# Mutating a nanobody against a KilA domain-containing protein

Target, a KilA domain-containing protein: MNNLIVIEDTAIRQDSAGRYCLNDLHRAAGGEERHKPKYWYATQQTQELVQLLTEGGIPPSQENQPISVIRGGLEQGSYACKELVYSYAMWISAAFNLKVIRTFDAVQTASPMTELEMIALMATKAAEQQRQMNALQLQVSGVTQQIEEISTGAIPPGWQTVRNLVAESGLSDGKVRALISAFHVPSKKIPFNAPGGILTNATVAKEDDFMSALGEVRRTATRACRSKYWYHPRLGRFEMKELHD

Starting nanobody, numbered sequentially along its chain: QVQLVESGGGSVQAGGSLRLSCAASGQTSSIFDLGWFRQAPGKEREGVAALIVAIDHKYYADSVKGRFTVSLDNAKNTVYLQMNSLKPEDTALYYCAAILLDSPGDGFDLDSWYWGQGTQVTVSA

Co-folded model of the target and the binder:
């Protein structure tokens, strides 16, 4: 059984020969594109180190290779011996390399953990990570709401722009504004980001109050037979074809 | 930005040998990983043999170790797959595939690879 290695709260997988997953190390170091193992493989120092480690294997076999690549499945990744892990970690940064060295030293100098001790450690780390994720999710939700309020002109809950009320009611802009005025629907102007990023002011009105007033107009408006025009004492003449909502 | 053209496929009796070739052109100096996949009817595409070019590290699927050998001729930008002791189970469409250094991703999903059109290998009992 291989010892569990955890770096920056990332478990580092090992293959059957005890080589370490470089892709897990990449995630543990922050997952930056420029730090992917493929770029490290392309350096001449890595090429020389791999050659030296390959020539030093006794006896030569697949299990003695300094690198193993698994394509496909849950264990896919590039796996490297400890010497190559140190090379990769230093190529990323001295700080990351020191952290990797100290983690490996702690495992080598400590008594082997029991299986229950390893489970307890992983449970503690998982709980801490979950608490950090929950806190981050709350921060993201708060920032998202602030951005939405700024970006959409901060339309308050229960309020709606005149433009949307035009679409919902089927009345013209002028008639929507007349309805708001005639029925004393609460309204106000707020800052609003128009399409194309232009900041402007928009009139918003209380949607429930507007819909109540619209319902009253629908019930009490009159028309001549087959006319497309309807009349209401407070609203005047208007087209009714989209008032049945 | 790399083109891969396979050749050398065909029919052979069990126990026989074939050598597949894949000529690479285009941005060949950017190739990071180069090798061979295969897909039998009704099965998923699987890796067969490949090499990480910069470190000349060859790796093989367990099912072909000891029978297949991958090699690269840098002068011709051509990767070869020498297939010995062929079995009927080796019958498949064989694809040449490459990953470039400047490609996005780490090369562990099939969408990251550039693919040739494939060459058919048929092994009769």
């Amino acid at each position: 059984m291989n010892n569990l290695i955890v770096i920056e709260d990332t478990a580092i997988r090992q293959d059957s020969a005890g080589r370490y997953c470089l892709n897990d190390l990449h995630r543990a170091a922050g997952g930056e594109e420029r730090h992917k193992p493929k770029y490290w493989y392309a350096t001449q120092q890595t090429q020389e180190l791999v050659q030296l480690l390959t020539e030093g294997g006794i006896p030569p076999s697949q299990e003695n290779q300094p690198i193993s690549v698994i394509r496909g499945g849950l264990e896919q990744g590039s796996y490297a011996c400890k010497e190559l892990v140190y090379s990769y970690a230093m190529w990323i940064s001295a700080a990351f390399n020191l952290k990797v060295i100290r983690t490996f030293d702690a495992v080598q100098t400590a008594s082997p953990m029991t299986e229950l001790e390893m489970i307890a450690l992983m449970a503690t780390k998982a709980a801490e990570q979950q608490r950090q994720m929950n806190a981050l999710q709350l921060q993201v939700s708060g920032v998202t709401q602030q951005i939405e309020e700024i970006s959409t002109g901060a339309i308050p809950p229960g309020w709606q722009t005149v433009r949307n009320l035009v679409a919902e009611s089927g009345l013209s802009d002028g008639k929507v504004r007349a309805l708001i005025s005639a029925f004393h629907v609460p309204s106000k102007k707020i800052p609003f980001n128009a399409p194309g990023g232009i900041l402007t002011n928009a009139t918003v009105a209380k949607e429930d109050d507007f819909m109540s007033a619209l319902g009253e107009v629908r019930r009490t408006a009159t028309r001549a037979c087959r006319s497309k025009y309807w009349y209401h004492p407070r609203l005047g003449r208007f087209e009714m074809k989209e008032l049945h909502d | 930005q790399v083109q891969l053209v396979e050749s050398g496929g065909g029919s052979v009796q069990a126990g026989g040998s074939l050598r597949l070739s894949c000529a690479a052109s285009g941005q060949t100096s950017s190739i990071f990983d180069l090798g061979w996949f295969r897909q039998a009817p009704g099965k998923e595409r699987e890796g067969v043999a490949a090499l990480i070019v910069a470190i000349d590290h060859k790796y093989y699927a367990d099912s072909v170790k000891g029978r297949f050998t991958v090699s690269l001729d840098n002068a011709k930008n051509t990767v070869y797959l020498q297939m010995n002791s062929l079995k009927p189970e080796d019958t498949a469409l064989y694809y040449c595939a490459a990953i470039l250094l400047d490609s996005p991703g780490d090369g562990f999903d099939l969408d990251s690879w550039y693919w040739g059109q494939g060459t058919q290998v048929t092994v009769s009992a």

All structures are computed, and every binding outcome is a prediction from a modeled interface rather than a measurement.

## Step 1: F32G, D33S and P104L

Together these binder mutations are predicted to impair binding greatly. In CDR1, F32 rests against target K38 and Y41, and D33 forms a salt bridge with target R71; P104 in CDR3 only grazes K38. The variant cannot be placed reliably, and the loss cannot be assigned to one mutation.

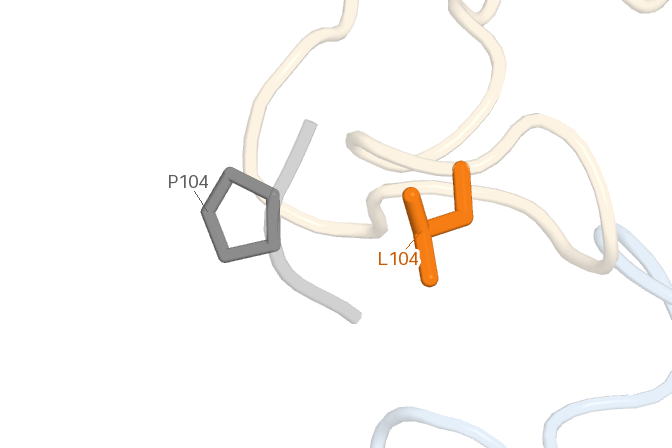
P104L overlaid on the baseline pose, with the old side chain gray, the new one orange, and no target residue (otherwise blue) near enough to draw. Here and below, any dashes link polar atoms that lie close in one sampled model; some don't hold up in repeat predictions, and the text doesn't count them.

## Step 2: G105I

G105I ranks far worse than the starting design. The backbone of this CDR3 glycine hydrogen-bonds to target K38, and with isoleucine the binding mode becomes uncertain. A branched side chain may crowd the turn or restrict its shape.

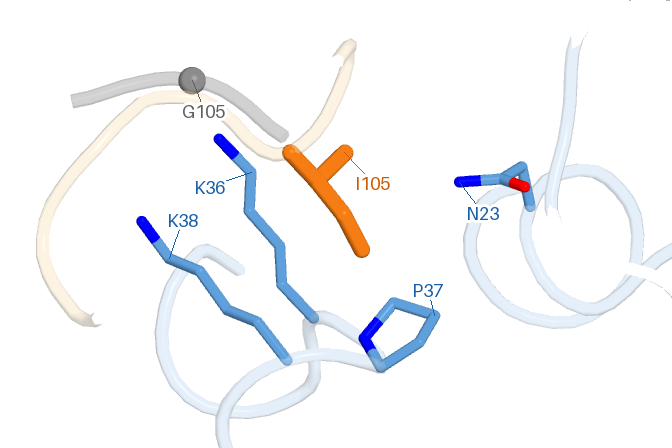
G105I overlaid on the baseline pose, near target N23, K36, P37 and K38.

## Step 3: Y59N

Y59N outperforms the starting design in silico and becomes the baseline. The CDR2 tyrosine lies against target V69 and R71 and hydrogen-bonds to R71. Asparagine keeps only the V69 contact, and binder F108 also leaves R71. These losses do not explain the gain, though a smaller polar residue may suit this strand edge.

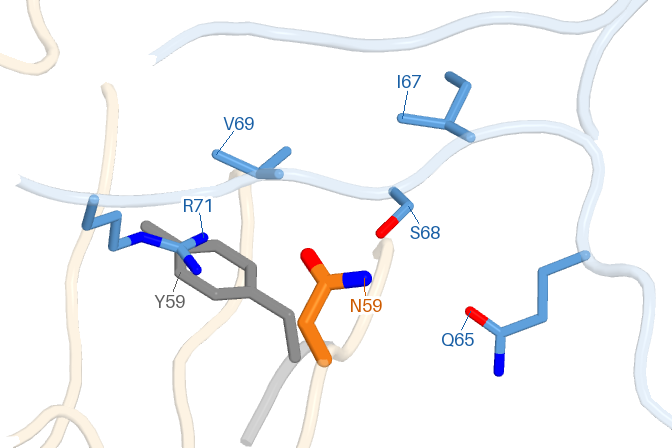
Y59N beside target Q65, I67, S68, V69 and R71.

## Step 4: F32D

F32D is computed to be highly unfavorable, and no dependable pose emerges. Aspartate could in principle pair with target K38, but it removes the ring that covers K38 and Y41. Nonpolar surface appears to matter more here than complementary charge.

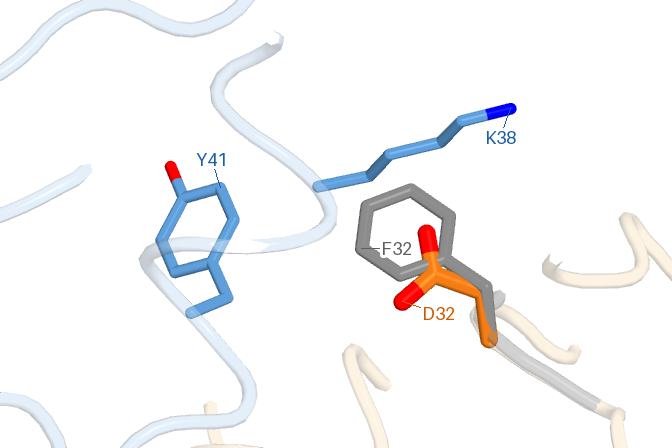
F32D overlaid on the baseline pose, with target K38 and Y41.

## Step 5: G105P

G105P underperforms the baseline by a wide margin in silico. The glycine backbone, now hydrogen-bonded to target K36, gives way to a rigid ring with no amide hydrogen. That plausibly disrupts the turn, although the variant's placement is too doubtful to confirm it.

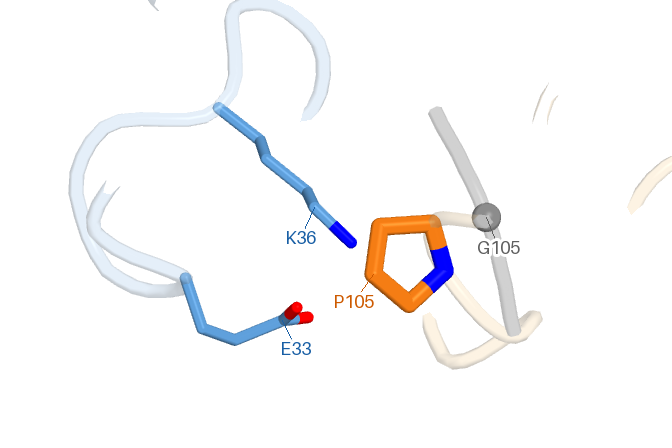
G105P overlaid on the baseline pose, near target E33 and K36.

## Step 6: F32L, D33S and L101P

This combination ranks far worse and lacks a credible pose. It removes the ring facing target K38 and Y41 and the charge paired with target R71. It also puts proline where CDR3 residue L101 touches K38 and hydrogen-bonds to it through the backbone. Any of these could contribute.

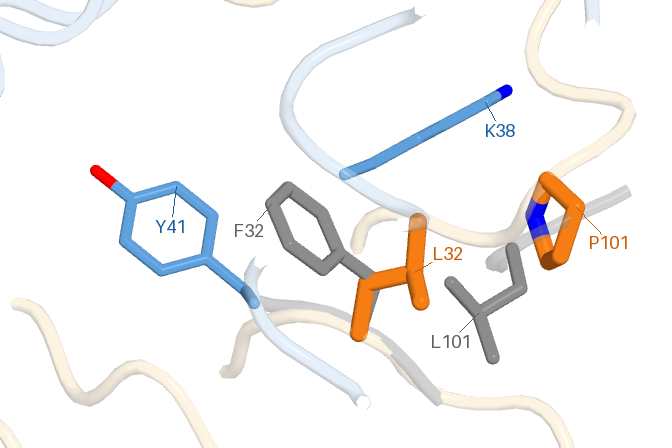
F32L and L101P overlaid on the baseline pose, with target K38 and Y41.

## Step 7: N59L, G105L and D109S

These mutations are predicted to impair binding severely, leaving the docking unresolved. In the baseline, N59 touches target V69, G105 bonds to target K36, and D109 in CDR3 brushes target Q76. Earlier steps make the lost glycine a suspect, but it is not isolated here.

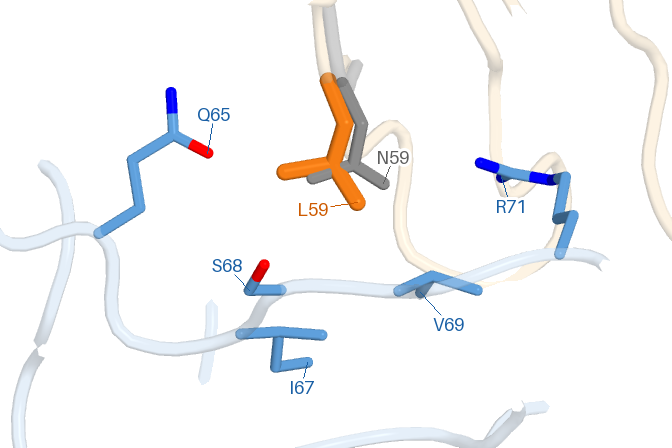
N59L overlaid on the baseline pose, beside target I67, S68, V69 and R71.

## Step 8: L110K

L110K ranks about level with the baseline and is not carried forward. The CDR3 leucine leans on target G72, whereas lysine finds no lasting partner. That contact seems to contribute little at this stage.

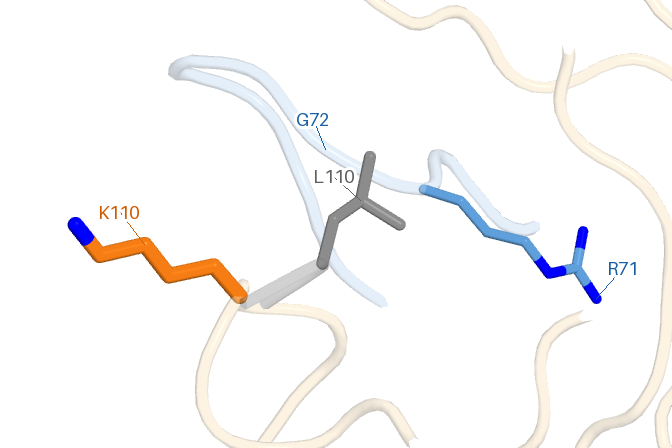
L110K near target R71 and G72.

## Step 9: N59E

N59E is predicted to improve binding and joins the baseline. Asparagine simply touches target V69; glutamate lies along target S68 and hydrogen-bonds to the V69 backbone. Its longer reach probably lets the carboxylate satisfy an exposed amide on the strand.

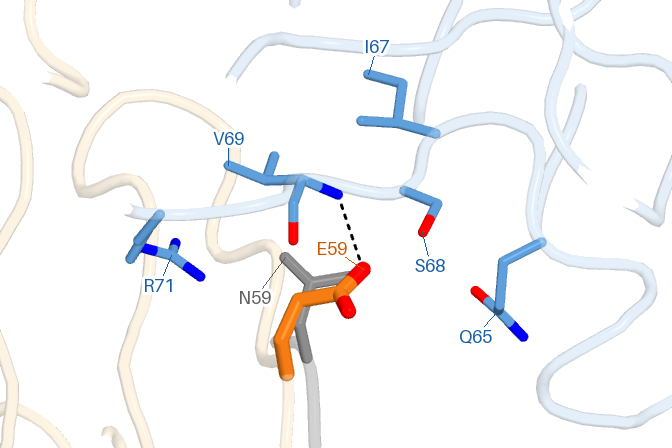
N59E alongside target I67, S68, V69 and R71.

## Step 10: A50M

A50M is computed to be unfavorable. Both side chains at this CDR2 position touch target R71, but the neighbors rearrange. Binder E59 gains a hydrogen bond to target Q62, L101 reaches target A42, and F108 reaches target Q76. Meanwhile, I52 leaves target V69, and backbone hydrogen bonds vanish between L101 and target K38 and between F108 and target G72. The added bulk may displace contacts worth more than those it creates.

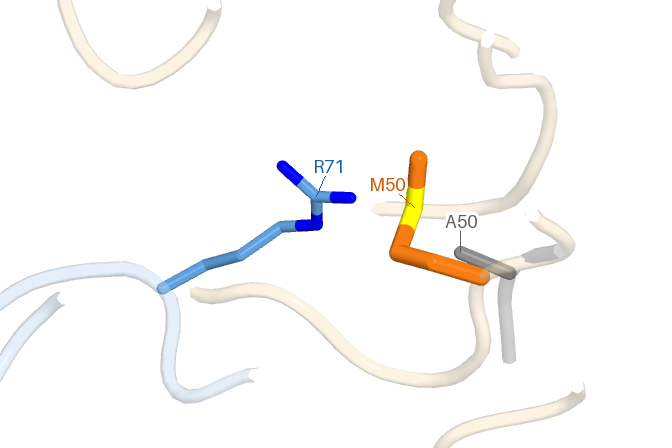
A50M next to target R71.

## Step 11: L101Y

L101Y ranks better, giving a new baseline. Like leucine, tyrosine contacts target K38 and Y39 and keeps the backbone hydrogen bond to K38. Elsewhere, binder D106 meets target N23, and F108 trades target S78 for Q76. A broad ring may cover the lysine chain and neighboring tyrosine more fully.

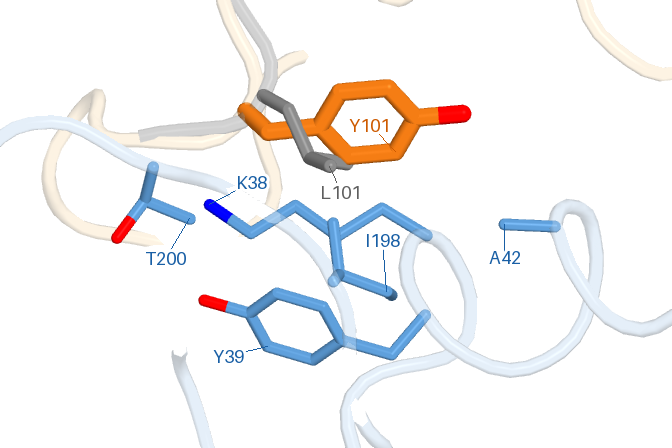
L101Y in the new pose with the old binder overlaid, near target K38, Y39 and A42.

## Step 12: I55V

I55V underperforms sharply in silico, with no trustworthy pose. This CDR2 isoleucine nestles among target Y41, Q47 and V50. Valine is just one carbon smaller, which suggests that the patch needs to be filled closely.

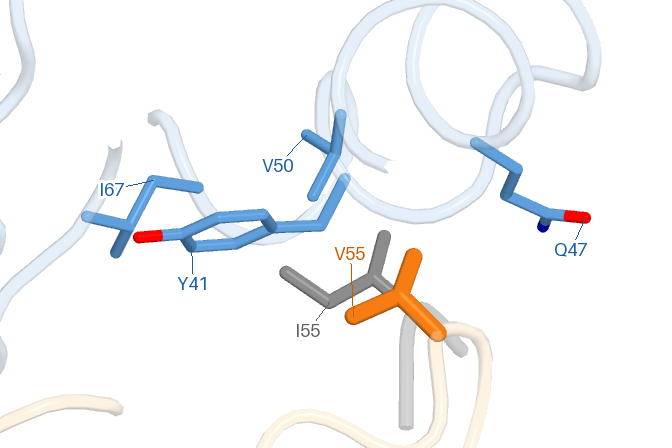
I55V overlaid on the baseline pose, among target Y41, Q47, V50 and I67.

## Step 13: G105L

On its own, G105L ranks far worse. The glycine's backbone hydrogen bonds to target K36 and K38 disappear, and leucine only skims target R71. The binder shifts, with F108 moving from target Q76 to S78. As with isoleucine and proline, the turn seems unable to accommodate the side chain.

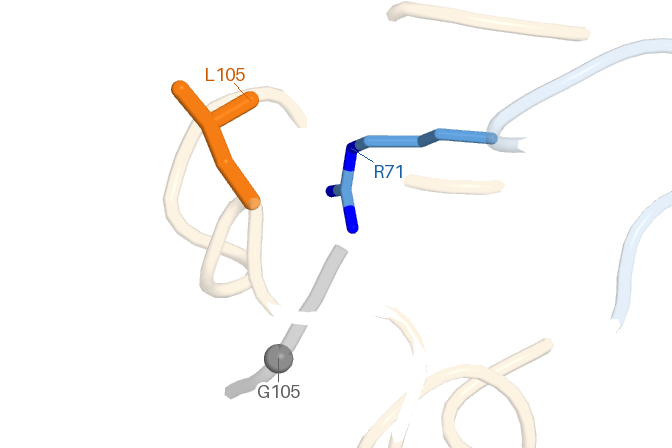
G105L in the new pose with the old binder overlaid, near target R71.

## Step 14: D33N, E59L and F108I

The set is computed to be strongly unfavorable, and its pose is indeterminate. In this baseline, D33 and E59 both form salt bridges with target R71, and E59 hydrogen-bonds to target S68 and V69. F108 in CDR3 covers target V69, R71, Q76 and G77. Removing both acids could be costly, but that cannot be separated from removing the ring.

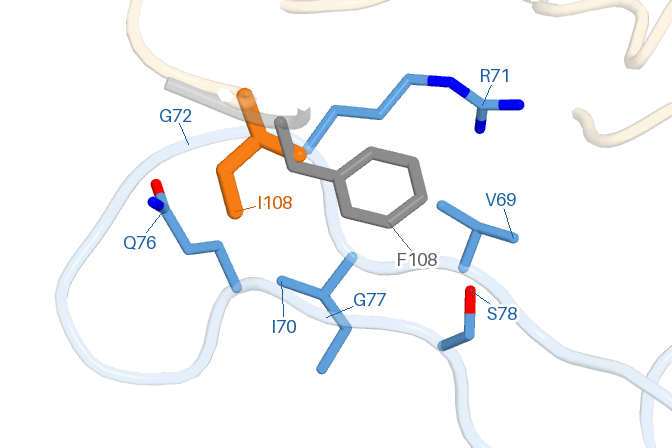
F108I overlaid on the baseline pose, with target V69, R71, G72, Q76 and G77.

## Step 15: D33E, D56K and F108A

Together these mutations outperform the baseline in silico, and all are kept. E33 preserves the salt bridge with target R71, while CDR2 position 56 has no stable target partner before or after. A108 gives up target V69 and R71 but still touches Q76 and G77 and keeps its backbone bond with G72.

Binder G107 gains a backbone hydrogen bond to R71, although A50 leaves R71 and I52 leaves target Y41 and V69. The smaller alanine may let CDR3 settle closer, but no single mutation can be credited.

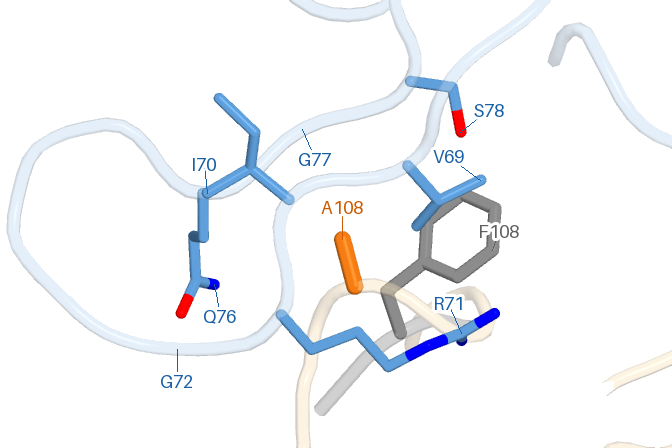
F108A beside target V69, R71, G72, Q76 and G77.

## Step 16: F32Y, L100I and D102E

These mutations are predicted to impair binding heavily, and the complex becomes ill-defined. F32Y adds a hydroxyl to the ring against target K38 and Y41, while CDR3 residues L100 and D102 have only marginal contact with K38. Crowding or a reshaped loop is possible, but the contacts do not identify the cause.

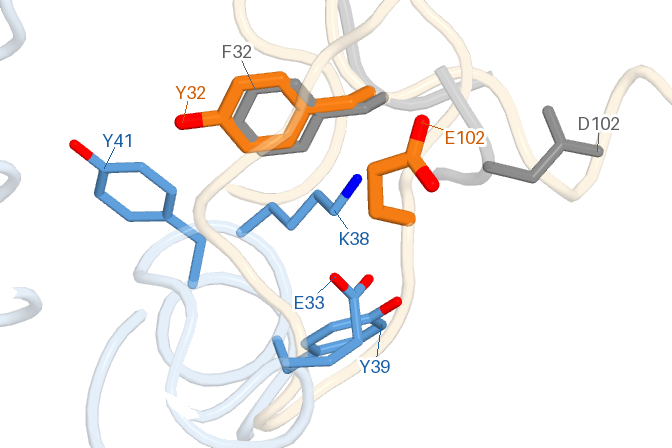
F32Y and D102E overlaid on the baseline pose, near target E33, K38, Y39 and Y41.

## Step 17: A108H

A108H ranks far worse, so alanine stays. Histidine still touches target Q76 but loses G77 and the backbone bond with G72. Binder I52 regains target Y41, yet G107 and L110 release R71, and Y60 loses its backbone bond to target Q62. Phenylalanine was accommodated earlier, so histidine's polarity or geometry may matter more than size alone.

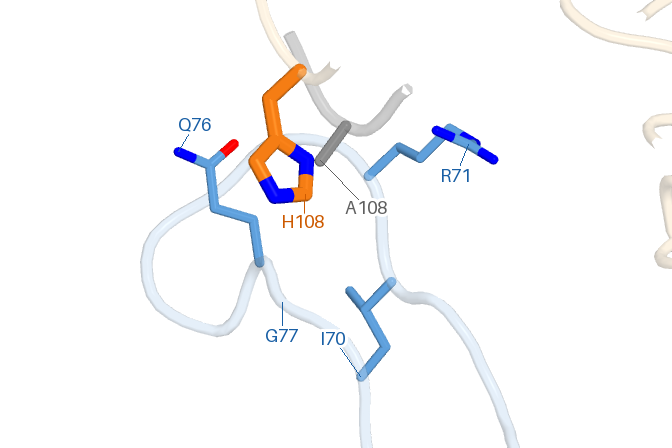
A108H in the new pose with the old binder overlaid, near target I70, R71, Q76 and G77.

## The resulting design

The best design comes from step 15 and carries D33E, D56K, Y59E, L101Y and F108A relative to the start. It ranks far better than the starting nanobody, with a confidently predicted interface.

Final sequence: QVQLVESGGGSVQAGGSLRLSCAASGQTSSIFELGWFRQAPGKEREGVAALIVAIKHKEYADSVKGRFTVSLDNAKNTVYLQMNSLKPEDTALYYCAAILYDSPGDGADLDSWYWGQGTQVTVSA

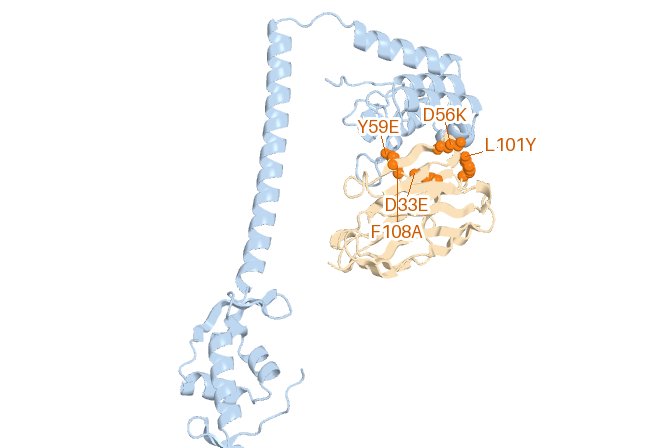
The final complex, with the target pale blue, the binder pale orange and the changed side chains as orange spheres.

## What this target wants from a binder

The predictions favor close nonpolar contact with the target's helical face: binder F32 against K38 and Y41, I55 among Y41, Q47 and V50, and Y101 against K38 and Y39.

Along the target's strand, they favor polar partners. Binder E59 hydrogen-bonds to S68 and the V69 backbone, and H57 to the I67 backbone. Every improved design keeps an acid at binder position 33 for target R71, though that residue is never mutated alone.

In CDR3, they favor glycine at 105 and intact backbone hydrogen bonds, from binder Y101 and S103 to target K38, G107 to R71, and A108 to G72. Binder positions 56 and 110 appear more permissive.

The predictions argue against aspartate at binder position 32, methionine at 50, shortening I55, bulky or rigid residues at 105, and histidine at 108.